Researcher: The target is an RNA polymerase sigma-70 factor from Bacillota, possibly a single domain of it.

Target sequence: MKLKLFQDNVIHRDPDYFRSLYEKYFLPLTEFAEAIVYDREEAKDIVQDVFFYLWDNAEKIRINKSIKHYLFSSVKHKALNRIRHYRIIDLHNDRIREAYLKAENENLQIYEDRIEKVTKAIDSLPEQMRKVINLRIKNEMKYEEIAEYLKVSVNTVKTHLKRAVKILKSNLASLV

Starting minibinder: MLDRLSPEEREEFFRYRPPLMRYYGFNPDDPEDLKEFEELFEDFTREELREIIRNFRRFLRRR

Computed backbone of the complex, before any changes:
């Protein structure tokens, strides 16, 4: 292991070496990814994907810095891609989030006016859409948690959220 | 990366950076490790950095 790291442009496919890397870094990498994606199971999947890729492509990957930098950088890249991919899939939330975040950068009077408009727009949603959007945005619940709480399928939660966001985007366009 | 943060967010990041680096296996007293750790955050947006700093704070409070 130390000799391989000293020669450090190439990593050999050695089960004992990979086991030691995995044992040392799996938990720290998972917690790093979790801080980015806010989902421990997804974070574990990301870290496992990184180790599978390293194993499958051992001796082909050139590592120009430390192995720990390679591992954390790879996990970072995958985690950011997942967040940004979710943002594309869940893209209609951007306008609502922008309305809340812009209020932080302006005086208190403008902030309270924008919050009132967002609150009124949410309150005007049909009941099921209103429940889903509140649980998602105010309570920061995952889709599965919302589905369990409301006793509906995850697909129903996604459909309600998509429709709610579409309605809110039209009602909140003046805030962007 | 740090140019995108408010002074308050930057100060908070610097306060928690050494214990985070040590937890992740980076030596905060090693200039190369410090450089490598900071490079991890170069691709983040300001909003992403704000969320991660909040999560670091939660993580360290429980340790």
């Amino acid at each position: 292991m130390k000799l391989k790291l000293f020669q450090d442009n190439v990593i050999h496919r050695d089960p004992d070496y990979f086991r030691s890397l995995y044992e040392k870094y799996f938990l720290p990498l998972t917690e790093f990814a979790e801080a980015i994606v806010y989902d421990r199971e997804e974070a574990k999947d990301i870290v496992q994907d990184v180790f599978f890729y390293l194993w499958d492509n051992a001796e082909k990957i050139r590592i120009n810095k430390s192995i720990k930098h390679y591992l954390f950088s790879s996990v970072k890249h995958k985690a950011l891609n997942r967040i940004r991919h979710y943002r594309i899939i869940d893209l209609h939330n951007d306008r609502i989030r922008e309305a809340y975040l812009k209020a932080e950068n302006e005086n208190l009077q403008i902030y309270e006016d924008r919050i009132e408009k967002v609150t009124k727009a949410i309150d005007s949603l049909p009941e099921q859409m209103r429940k889903v959007i509140n649980l998602r945005i105010k309570n920061e619940m995952k889709y599965e948690e919302i589905a369990e709480y409301l006793k509906v399928s995850v697909n129903t939660v996604k459909t309600h959220l998509k429709r709610a966001v579409k309605i809110l985007k039209s009602n909140l366009a003046s805030l962007v | 990366m740090l140019d995108r943060l408010s002074p308050e967010e930057r100060e908070e990041f610097f306060r928690y950076r050494p214990p985070l680096m040590r937890y992740y296996g980076f030596n905060p007293d090693d200039p190369e490790d410090l450089k490598e750790f900071e490079e991890l955050f170069e691709d983040f947006t300001r909003e992403e950095l704000r969320e991660i700093i909040r999560n670091f704070r939660r993580f360290l409070r429980r340790r």

Modeller: All structures and binding outcomes here are computed, and none has been checked by experiment.

Researcher: Binder loop residue D43 forms a salt bridge with target K76 and a backbone hydrogen bond with target R84. Is D43V worth making?

Modeller: Probably not; binding is predicted to fall sharply. No reliable bound arrangement emerges. Valine cannot pair with lysine, and its branched side chain may also suit the loop poorly.

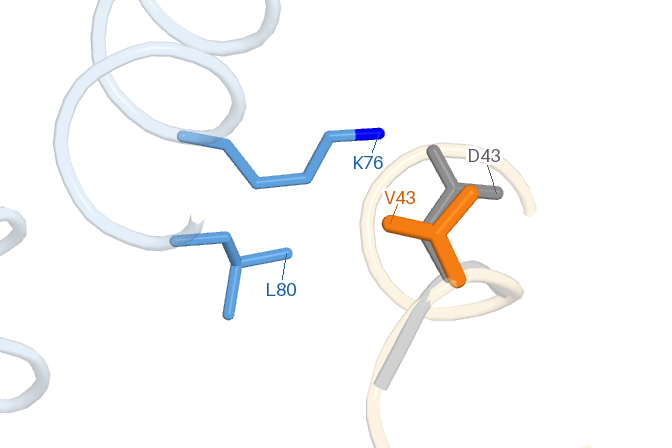
D43V laid onto the earlier pose near target K76 and L80, with the old side chain gray, the new one orange and target residues blue. In every panel, a dashed line is a polar contact in that particular model; a bond that most other predictions lack is treated as absent in the text.

Researcher: Binder D33, in helix 2, makes a salt bridge with target K68. True or false: D33N would cost some binding.

Modeller: True, a loss is predicted, and the binder's placement becomes uncertain. Asparagine has nearly the same shape without the charge, which suggests the charge matters.

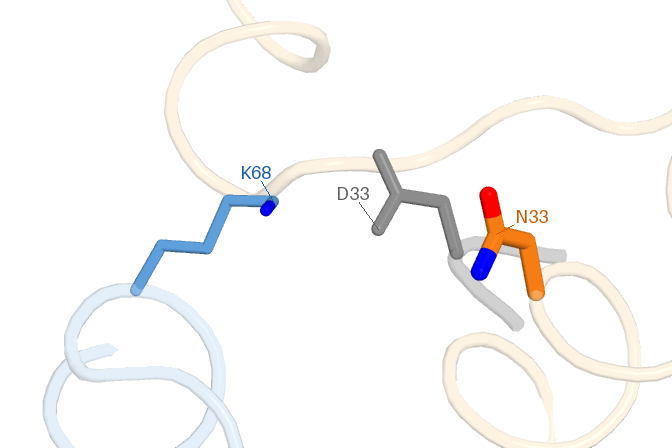
D33N laid onto the earlier pose beside target K68.

Researcher: Binder F37, also in helix 2, has no steady contact with the target. Would F37A hurt the binder's grip?

Modeller: Yes, it is expected to weaken, with no dependable docking. Target contacts don't explain this; the ring may support the binder's own fold.

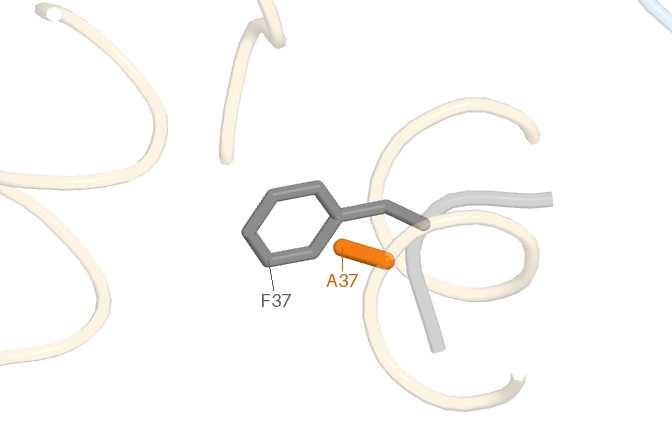
F37A, with no target residue close enough to be drawn.

Researcher: Binder E39, in helix 2, forms a salt bridge with target K65. Is E39L deleterious?

Modeller: No, it is predicted to be neutral. Leucine rests against K65 instead, so the salt bridge seems dispensable. The starting design remains the current lead.

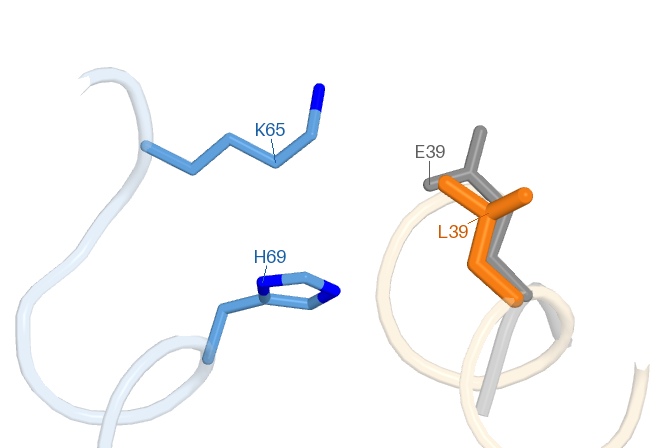
E39L near target K65 and H69, with the old binder laid onto the new pose.

Researcher: Binder F41, in helix 2, only grazes target F32. Is F41R worth a try?

Modeller: Probably not; a large drop in binding is predicted, and no convincing complex forms. So light a contact hardly accounts for that. Arginine may bring charge into a nonpolar spot between the binder's core and the interface.

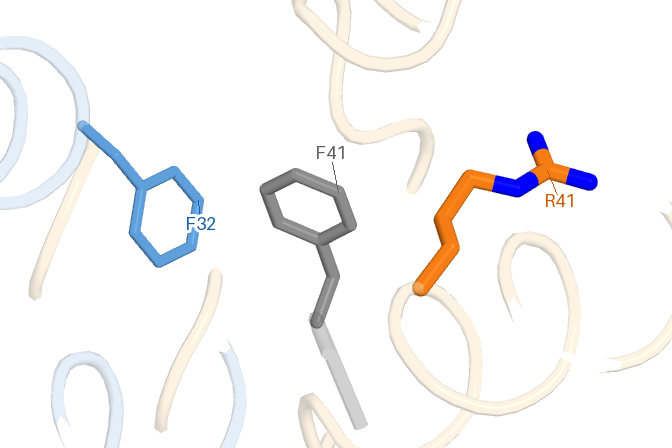
F41R beside target F32.

Researcher: Back to binder E39 and its salt bridge with target K65. True or false: E39S would cost some binding.

Modeller: False; it is predicted to gain binding. Serine hydrogen-bonds to target H69, and binder L40 now packs against that histidine too. Since leucine brought no gain, a small polar group probably fits this spot better. E39S becomes the current lead.

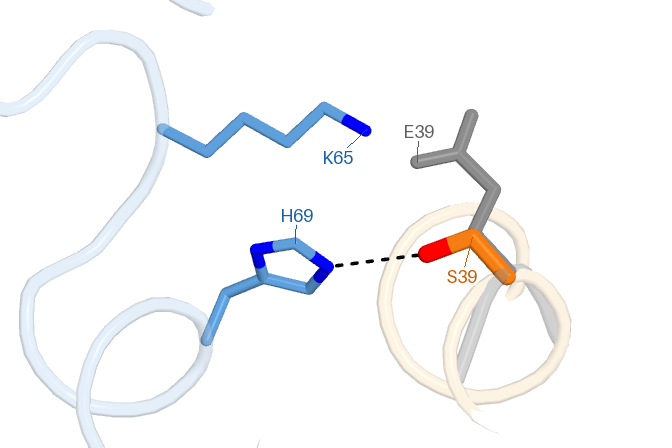
E39S near target K65 and H69, with the old binder laid onto the new pose.

Researcher: Binder I52, in helix 3, sits against target A35 and I36. Would I52F hurt the grip?

Modeller: No, predicted binding holds steady. The ring keeps those contacts and reaches target F32, but the binder shifts: its F59 moves from target E31 to E34 and A35, its G25 backbone bonds to target K68, and its Y23 leaves target P28. The gains and losses may cancel, and I52 stays.

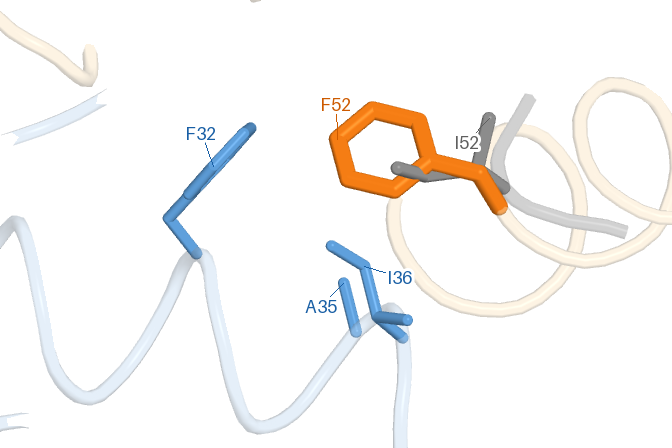
I52F among target F32, A35 and I36.

Researcher: Binder N55, in helix 3, packs against target A35 and Y38, hydrogen-bonding to the A35 backbone and to Y38. Is N55D deleterious?

Modeller: Yes, it is predicted to be. Aspartate keeps the Y38 contacts but loses A35, and a new salt bridge from binder E48 to target R87 doesn't compensate. A negative charge is probably unwelcome beside A35's methyl group and backbone carbonyl.

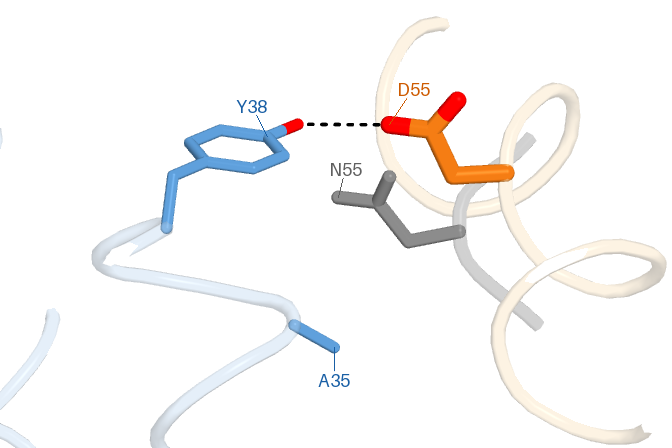
N55D beside target A35 and Y38.

Researcher: What about N55A, replacing that same asparagine against target A35 and Y38? Worth it?

Modeller: Probably, yes. A gain in binding is predicted. Alanine packs against A35 without either hydrogen bond. Binder E48 pairs with target R87, binder E51 makes a backbone hydrogen bond with target Y38, and binder R58 touches target L101, though binder L40 leaves target H69. A small, helix-favoring side chain may let helix 3 settle better. The current lead is now E39S/N55A.

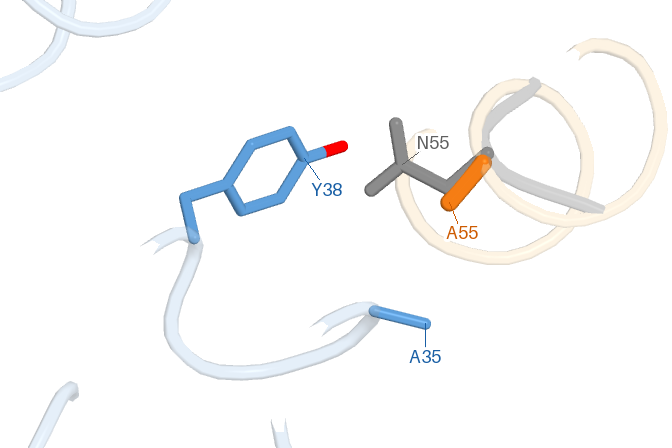
N55A near target A35 and Y38, with the old binder laid onto the new pose.

Researcher: Binder loop residue F26 lies against target K68 and F72. True or false: F26M would cost some binding.

Modeller: True, the prediction is weaker. Methionine touches the same residues, but binder Y24 loses target P28, and binder S39 loses its bond to target H69. A rigid ring probably positions this region better than a flexible chain.

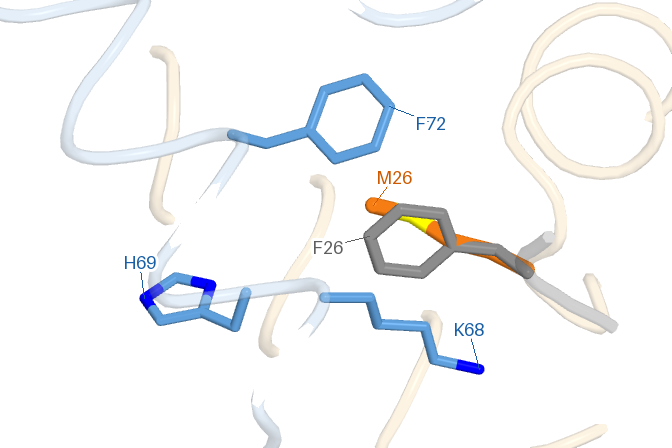
F26M near target K68, H69 and F72.

Researcher: Binder E36, in helix 2, packs against target K65 and H69 and hydrogen-bonds to target S66. Would E36D hurt the grip?

Modeller: No, binding is expected to hold. Aspartate gives up S66, keeps H69 and forms a salt bridge with K65, apparently an even trade. The current lead keeps E36.

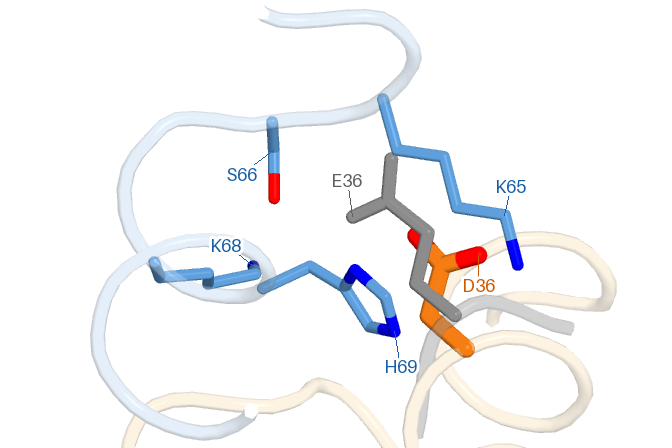
E36D among target K65, S66, K68 and H69.

Researcher: Returning to binder I52, against target A35 and I36: is I52V deleterious?

Modeller: Yes, weaker binding is predicted. Valine touches I36 but no longer A35, although binder F56 picks up that contact. With phenylalanine tolerated, the position seems to need at least isoleucine's reach.

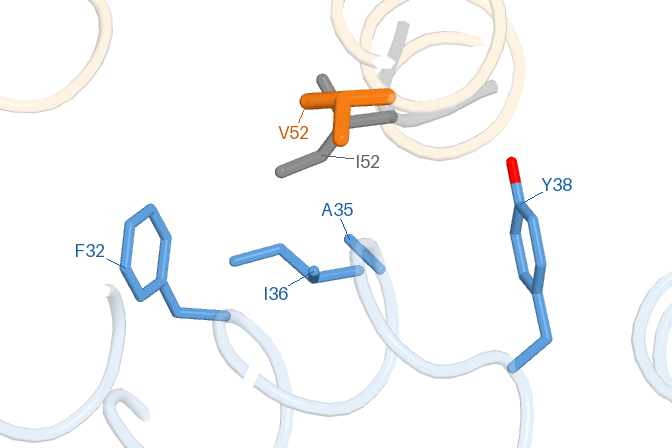
I52V near target F32, A35, I36 and Y38.

Researcher: Binder E51, in helix 3, has a backbone hydrogen bond with target Y38. Is E51D worth making?

Modeller: Probably, yes; predicted binding improves. Aspartate keeps that bond and adds a salt bridge with target R87. Binder F56 gains target A35, while binder R58 leaves target L101. The shorter side chain may place its charge better for the arginine. The current lead becomes E39S/E51D/N55A.

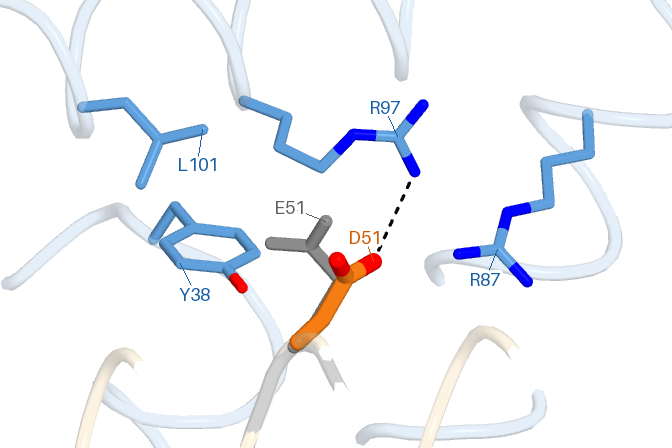
E51D near target Y38, R87, R97 and L101.

Researcher: Binder F26 again, resting on target K68 and F72. True or false: F26N would cost some binding.

Modeller: True, and the predicted loss is large, with no trustworthy placement. A small polar amide probably cannot cover F72 and the hydrocarbon stem of K68, which methionine at least still touched.

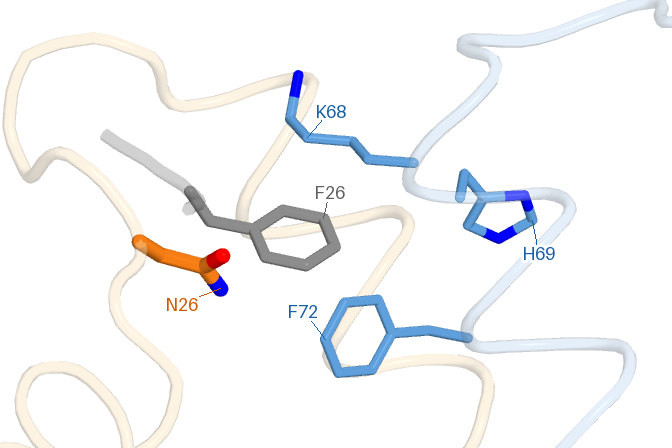
F26N laid onto the earlier pose near target K68, H69 and F72.

Researcher: Binder Y23, in helix 1, packs against target P28 and E31. Would Y23K hurt the grip?

Modeller: Yes, it is predicted to weaken. Lysine forms a salt bridge with E31, but the ring's packing goes, as do the salt bridges from binder R63 to target E31 and binder E48 to target R87. Lysine may simply displace R63 as E31's partner while covering less surface.

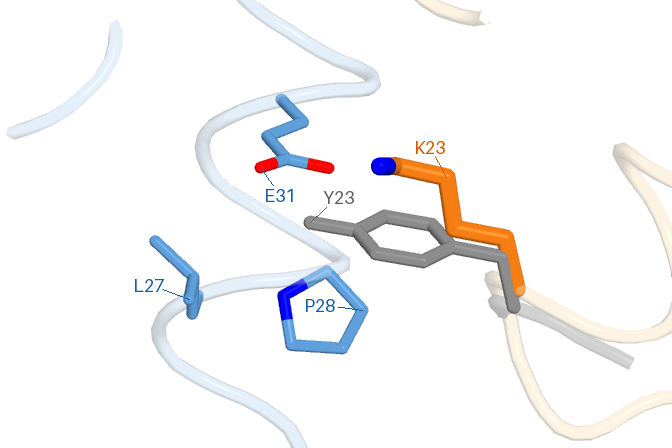
Y23K near target L27, P28 and E31.

Researcher: Binder D3, in a loop near the N-terminus, makes no lasting target contact. Is D3E deleterious?

Modeller: No, it is computed to be neutral, as might be expected for a conservative replacement away from the interface. Glutamate makes no steady contact either. Binder E48's bridge to target R87 drops out without evident cost, and D3 stays.

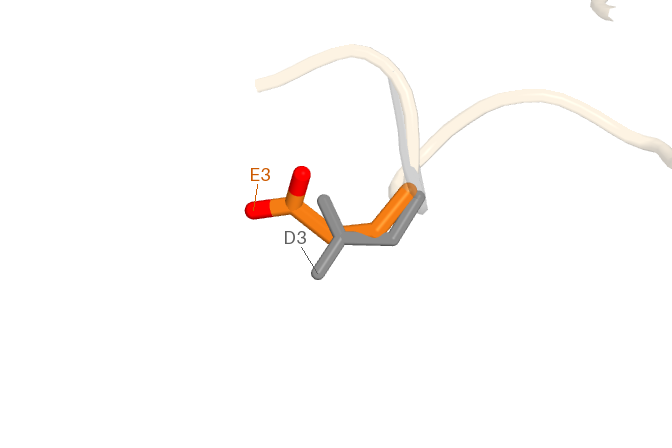
D3E with the old binder laid onto the new pose and no target residue close enough to be drawn.

Researcher: Binder R54, in helix 3, also lacks a steady target contact. Is R54K worth it?

Modeller: Not for binding; no change is expected. Lysine keeps the charge and likewise finds no partner. Binder D51 loses its bridge to target R87, so that bridge alone may not explain the earlier gain. R54 stays.

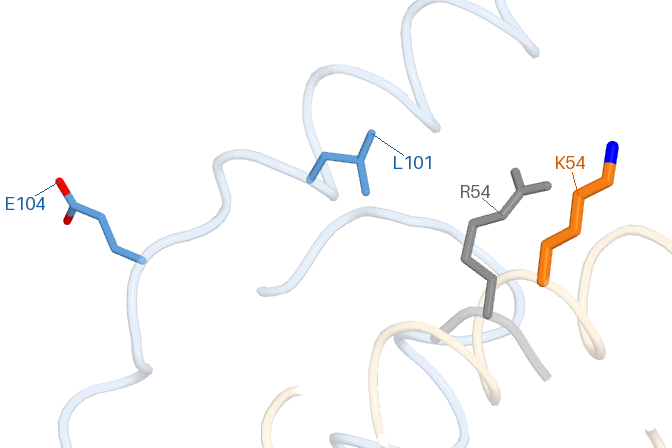
R54K near target L101 and E104.

Researcher: Binder loop residue F44 nestles against target I36, K76 and L80. True or false: F44H would cost some binding.

Modeller: True; predicted binding falls steeply, and the docking becomes unreliable. Histidine is aromatic but smaller and more polar, probably a poor match for this largely hydrophobic patch.

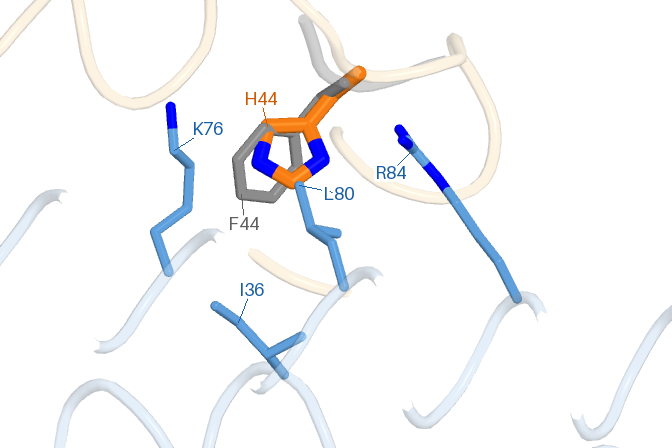
F44H laid onto the earlier pose among target I36, K76, L80 and R84.

Researcher: Binder Y24, in helix 1, packs against target P28, F32 and F72. Would Y24D hurt the grip?

Modeller: Yes, severely, according to the prediction, which finds no credible bound arrangement. The likely cause is swapping a large ring for a short, charged group on a nonpolar surface, with target E31 nearby.

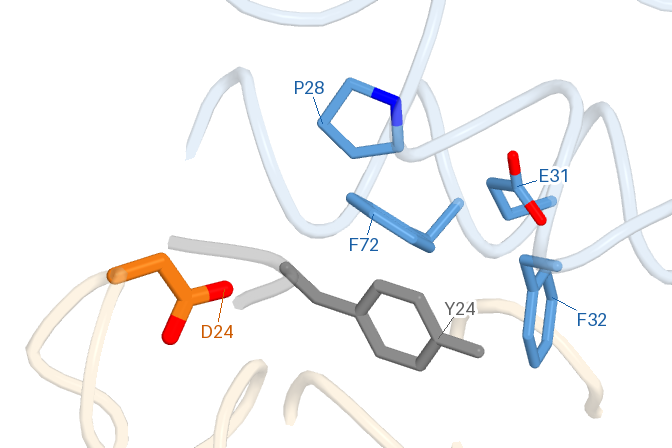
Y24D laid onto the earlier pose near target P28, E31, F32 and F72.

Researcher: Which design comes out best overall?

Modeller: E39S/E51D/N55A, which has a confidently modelled interface and is predicted to bind far better than the start.

Final sequence: MLDRLSPEEREEFFRYRPPLMRYYGFNPDDPEDLKEFESLFEDFTREELRDIIRAFRRFLRRR

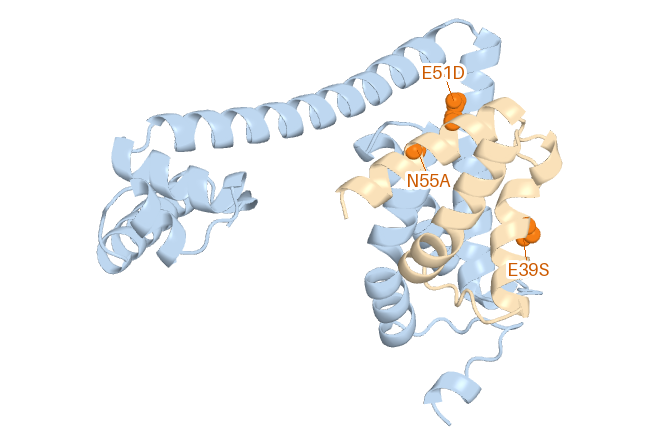
The final complex, with the target pale blue, the binder pale orange and the side chains that differ from the start as orange spheres.

Researcher: What does this target want from a binder?

Modeller: The predictions favor aromatic rings over its nonpolar patches: binder Y24 on target P28, F32 and F72, binder F26 on target K68 and F72, binder F44 on target I36 and L80, and binder Y23 on target P28 and E31. Binder position 52 does best with a hydrophobic side chain at least as large as isoleucine. Binder F37 and F41 are worth keeping despite little direct contact, possibly for the fold.

Around that core, they favor acids at binder 33 and 43, facing target K68 and K76, while either acid serves at binder 36. Short side chains are preferred at the other helical sites that improved: binder S39 by target H69, binder D51 by target Y38 and R87, and binder A55 against target A35.

They argue against putting polar or charged groups in place of the rings, removing the charge at binder 33 or 43, shrinking binder 52, or placing an acid at binder 55. A new salt bridge alone does not guarantee better predicted binding, especially when it costs packing.